# Mutating a minibinder against a secretion needle subunit

The binder covered a long, largely hydrophobic strip of helical surface, edged with polar residues, on the EscF/YscF/HrpA family type III secretion system needle major subunit from Arsenophonus. All structures and outcomes here were computed; binding was never measured.

Target sequence: MSIKNSTIGEILIKTGTKSSEYQTDINNAVERLKKDPSNSADLAEFQAAMAGYSILLNYISTTIKTHKENAQTILGNMR

Starting binder: MSSSSSSSSSSSSEESEEEIGRLEKYLRLQKKLSAKFKKIVKAGGDVSEDDLIEIYELIAEIEKEFEKLL

The 70-residue binder laid two helices, joined by a loop, along this strip. It served as the first running best.

## Trial 1

Arginine in place of Gln30, with phenylalanine in place of Leu52, Tyr56 and Glu63, was predicted to be strongly deleterious. All four original residues had touched the target. No reliable pose emerged, leaving the cause unclear.

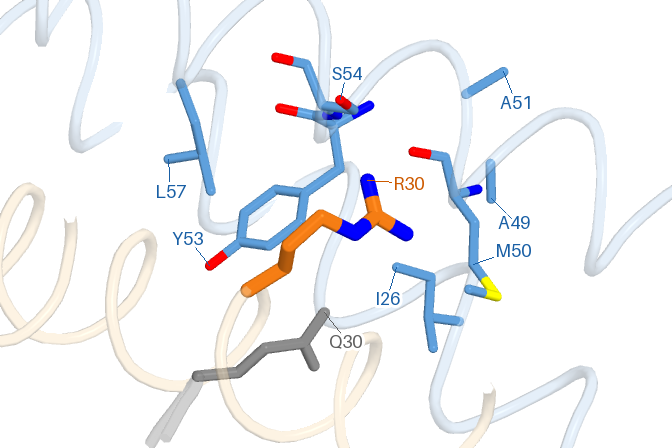
Arginine (orange) in place of Gln30 (gray), overlaid on the earlier pose near target Ile26 and Tyr53 (blue). Each close-up shows one of several predicted models, with close polar atoms joined by dashes; a bond that most other predictions lack is treated as absent in the text.

## Trial 2

Leucine in place of Gly44, valine in place of Gly45 and Leu52, and methionine in place of Phe66 were predicted to be highly deleterious. The binder could not be placed with confidence. Losing flexible loop glycines, or Leu52's reach toward target Ile8, Ile64 and His67, may have contributed.

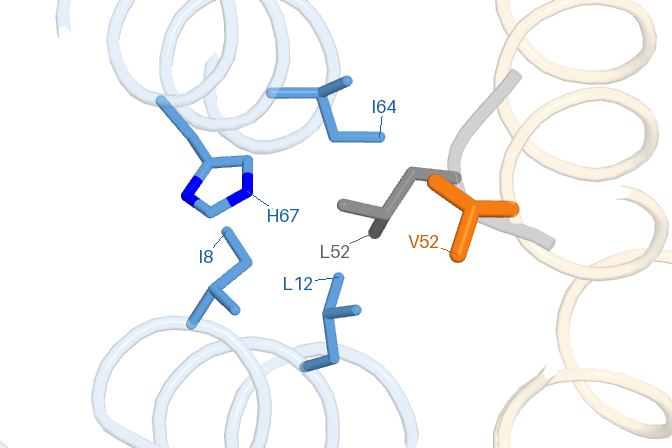
Valine in place of Leu52, overlaid on the earlier pose near target Ile8, Ile64 and His67.

## Trial 3

Arginine in place of Glu14 and asparagine in place of Ser34 were predicted to be neutral, and were not kept. In the first helix, position 14 made no lasting contact. Asn34 hydrogen-bonded to target Ser19 and Gln23, but binder Gln30 lost its backbone bond to the latter, perhaps offsetting the gain.

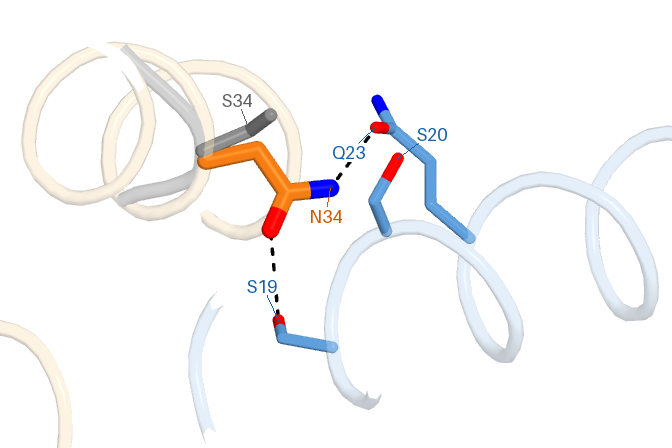
Asparagine in place of Ser34, beside target Ser19 and Gln23.

## Trial 4

For glutamate in place of Ser11 and glutamine in place of Glu15, the prediction was neutral. Neither position engaged the target before or after, and the running best stood.

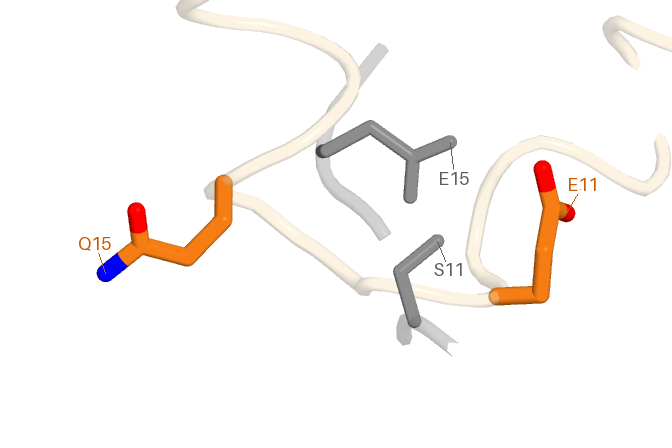
Glutamate in place of Ser11 and glutamine in place of Glu15, overlaid with the old binder, with no target residue nearby.

## Trial 5

Glutamate in place of Leu33, serine in place of Gly45, threonine in place of Glu49 and arginine in place of Glu63 were predicted to be severely deleterious. No dependable pose remained. Leu33 had rested against target Leu57, where burying a charge would plausibly be costly.

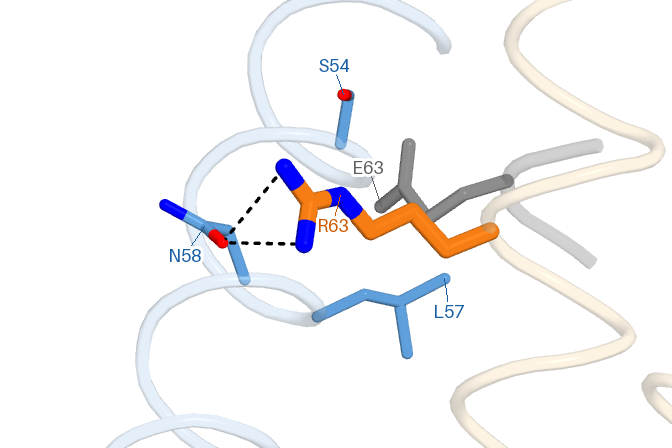
Arginine in place of Glu63, near target Ser54, Leu57 and Asn58.

## Trial 6

Glutamate in place of Gln30 and leucine in place of Phe66 gave a strongly deleterious prediction. Both kept their packing partners, but the binder shifted, losing position 30's backbone hydrogen bond and Glu49's salt bridge to target Lys68. That hydrogen bond had vanished harmlessly in trial 3, so it seems an insufficient explanation.

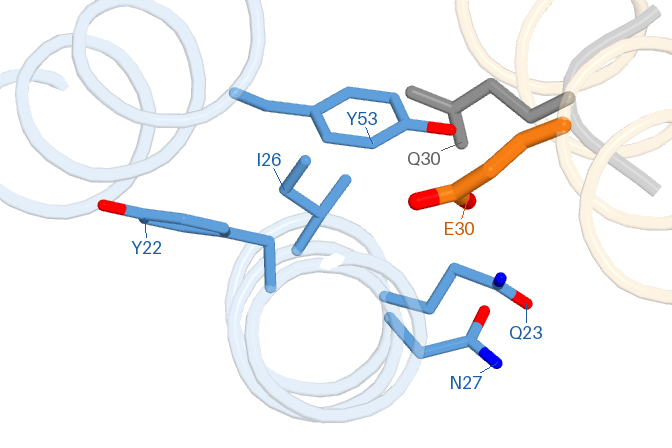
Glutamate in place of Gln30, near target Gln23 and Tyr53.

## Trial 7

Aspartate in place of Glu49 and histidine in place of Leu52 were predicted to be highly deleterious. The shorter aspartate lost the bonds to target His67 and Lys68, while the more polar histidine only grazed leucine's former partners. Together they probably loosened the start of the second helix.

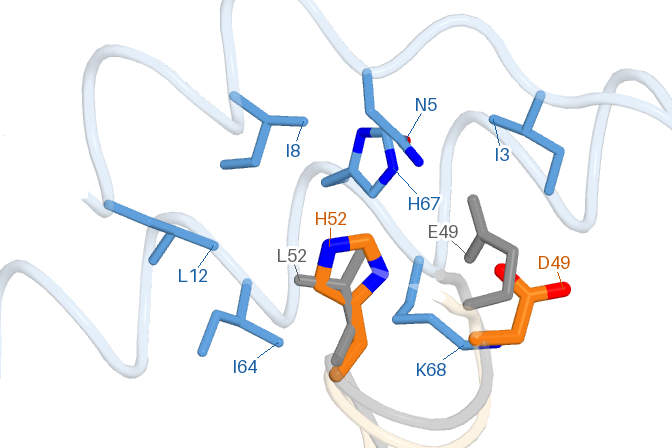
Histidine in place of Leu52 and aspartate in place of Glu49, near target Ile8, His67 and Lys68.

## Trial 8

Valine in place of Ile40, proline in place of Val47, tyrosine in place of Ile55 and leucine in place of Tyr56 were predicted to be severely deleterious. The original residues had covered target Leu12, Ser61 and Ile64. Their replacements may have fitted poorly, but the pose was too uncertain to tell.

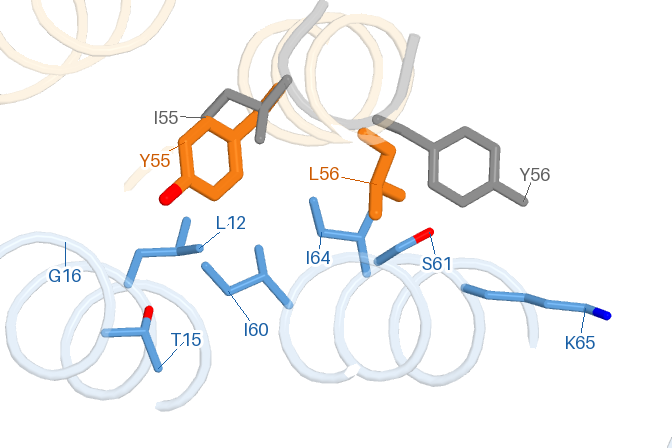
Leucine in place of Tyr56 and tyrosine in place of Ile55, overlaid on the earlier pose near target Ile64.

## Trial 9

Tyrosine in place of both Glu19 and Phe66 was predicted to be beneficial, and this design became the running best. Tyr19 brushed target Phe46, where glutamate had made no steady contact. Tyr66 preserved aromatic packing against target Met50 and Ser54, although binder Tyr26 lost target Tyr53. Extra coverage may have helped, but neither mutation was tested alone.

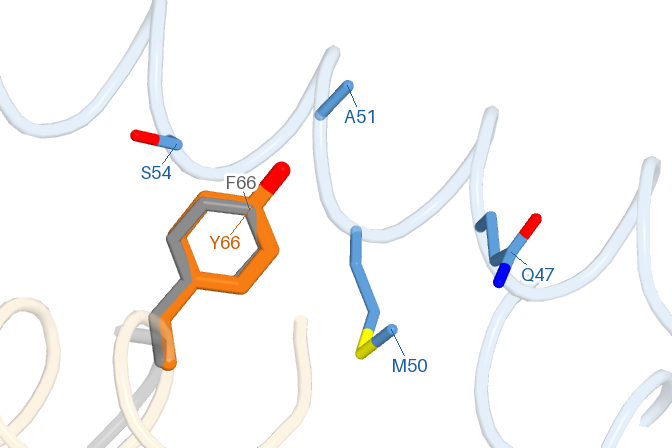
Tyrosine in place of Phe66, beside target Met50 and Ser54.

## Trial 10

With leucine in place of Gly45 and Tyr56, asparagine in place of Asp46 and glutamine in place of Val47, the prediction was strongly deleterious. Leu56 still packed against the target, but the pose moved and positions 45 and 46 lost their light contacts. Polar Gln47 only skimmed target Leu12, which valine had covered, suggesting a poorly seated loop.

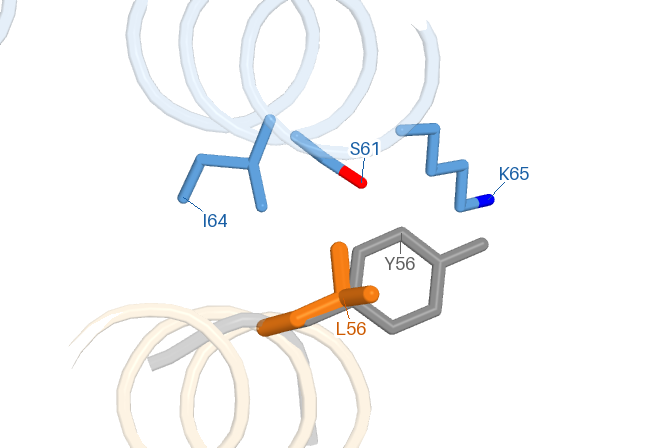
Leucine in place of Tyr56, near target Ser61, Ile64 and Lys65.

## Trial 11

Valine in place of Gln30, lysine in place of Leu52, threonine in place of Ile62 and aspartate in place of Tyr66 were predicted to be highly deleterious. In a shifted pose, Val30 and Thr62 retained packing, but Lys52 lost target Ile64 and His67, and Asp66 lost target Ser54. Charges probably suited these largely nonpolar patches poorly.

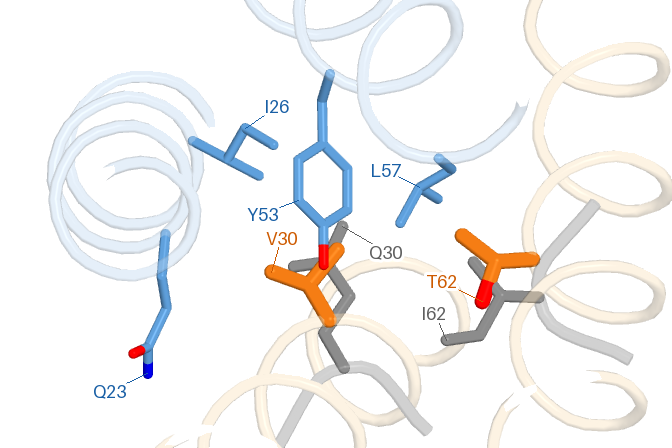
Valine in place of Gln30 and threonine in place of Ile62, near target Tyr53 and Leu57.

## Trial 12

Tryptophan in place of Phe37, valine in place of Ile40, lysine in place of Val41 and alanine in place of Gly45 were predicted to be severely deleterious. The contacts did not explain this: packing persisted, Trp37 hydrogen-bonded to the backbone of target Leu12, and Ala45 met target Ser6.

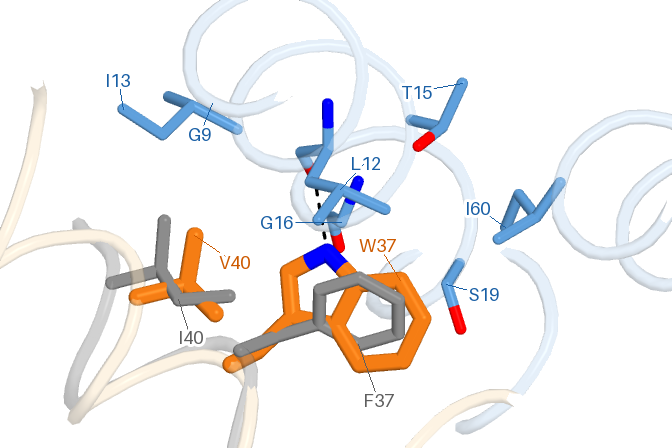
Tryptophan in place of Phe37 and valine in place of Ile40, near target Leu12, Gly16 and Ile60.

## Trial 13

Asparagine in place of Ser34 and leucine in place of Glu63 were predicted to be neutral, leaving the running best unchanged. Asn34 gained hydrogen bonds to target Ser19, Gln23 and the Ser20 backbone. Leu63 traded glutamate's bonds to target Ser54 and Asn58 for packing against target Leu57. Gains and losses may have cancelled.

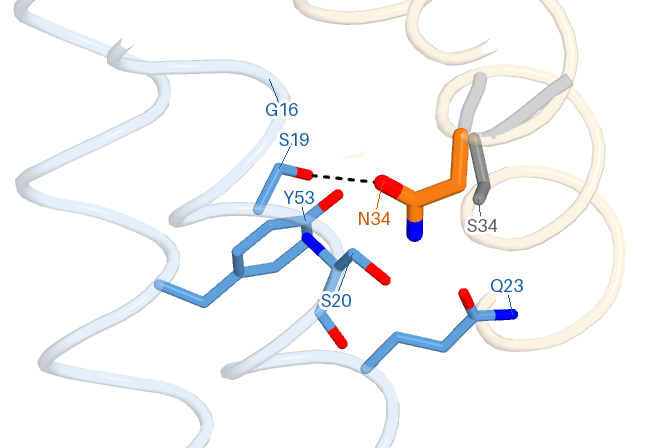
Asparagine in place of Ser34, beside target Ser19, Ser20 and Gln23.

## Trial 14

Alanine in place of Val41 and serine in place of Glu63 gave a neutral prediction and were not retained. The smaller side chains gave up packing against target Ile13 and hydrogen bonds to target Ser54 and Asn58, suggesting that these contacts contributed little.

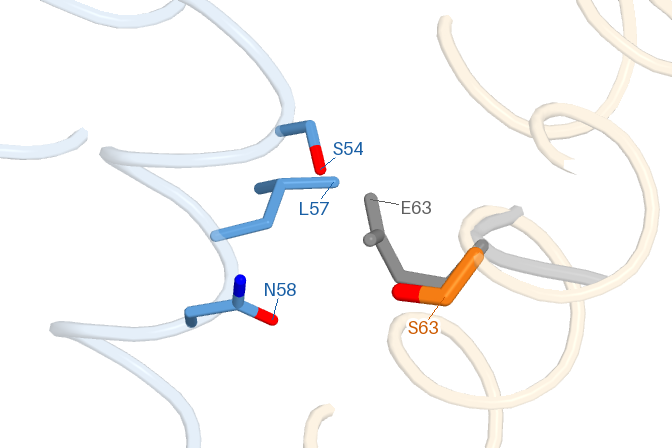
Serine in place of Glu63, near target Ser54 and Asn58.

## Trial 15

Leucine in place of Phe37 and aspartate in place of Leu52 were predicted to be strongly deleterious. Leu37 kept target Leu12 but lost target Ile60 and Gly16, whose lack of a side chain leaves room for a ring. Asp52 scarcely reached target Ile8 and Ile64. New contacts elsewhere apparently could not replace the hydrophobic packing.

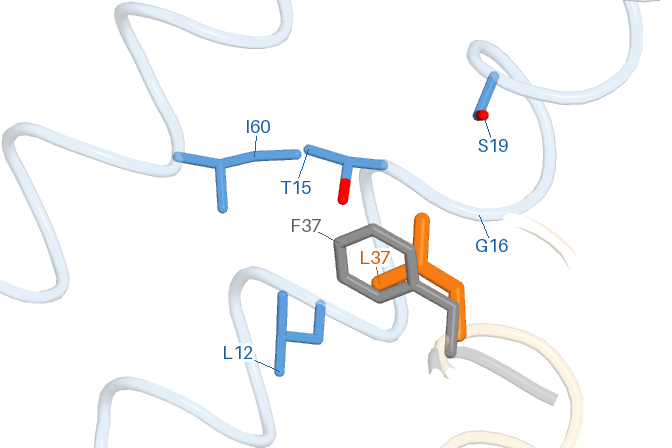
Leucine in place of Phe37, near target Leu12, Gly16 and Ile60.

## Trial 16

Glutamate in place of Ser11, glutamine in place of Glu15, lysine in place of Val41 and aspartate in place of Tyr56 were predicted to be beneficial, and all were kept. The first two, neutral in trial 4, stayed off the interface, and Lys41 lay against target Ile13 as valine had. Asp56 retained target Ile64 while adding a hydrogen bond to target Ser61 and a salt bridge to target Lys65. That pairing is the likeliest explanation, though it was not isolated.

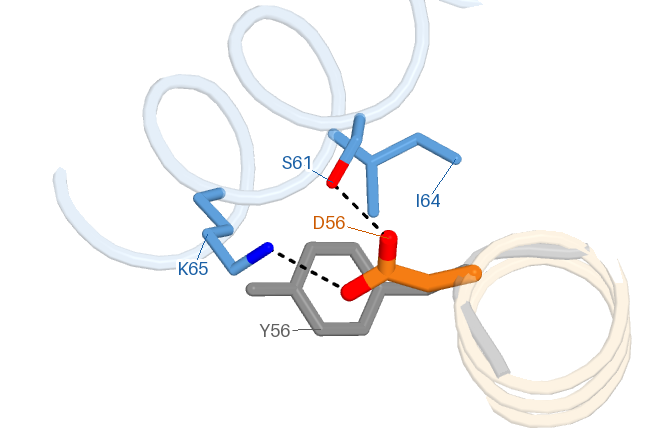
Aspartate in place of Tyr56, beside target Ser61, Ile64 and Lys65.

## What this target wants from a binder

The overall best combined the mutations of trials 9 and 16, which together were predicted to be strongly beneficial relative to the start.

Final binder: MSSSSSSSSSESSEQSEEYIGRLEKYLRLQKKLSAKFKKIKKAGGDVSEDDLIEIDELIAEIEKEYEKLL

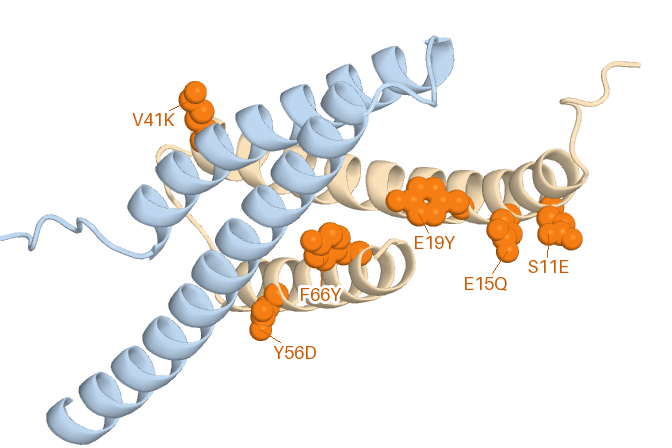
The final complex, with the target pale blue, the binder pale orange and mutated side chains as orange spheres.

The predictions favored a continuous hydrophobic face: binder Phe37 over target Leu12, Gly16 and Ile60, Leu52 against target Ile8 and Ile64, and aromatic residues at 26 and 66 against target Met50. Aliphatic side chains at binder positions 23, 33, 40, 47, 55, 59 and 62 completed it. Around this face, the favored design placed tyrosine at 19 by target Phe46, glutamine at 30 by target Gln23, glutamate at 49 by target His67 and aspartate at 56 by target Lys65. Binder positions 34, 41 and 63 tolerated some variation, and extra hydrogen bonds did not guarantee improvement.

The predictions argued against putting charge on the hydrophobic face or replacing binder Gln30, Phe37, Gly45 or Leu52. Every such variant fared much worse, although each carried several mutations, so the importance of any single position remains an inference.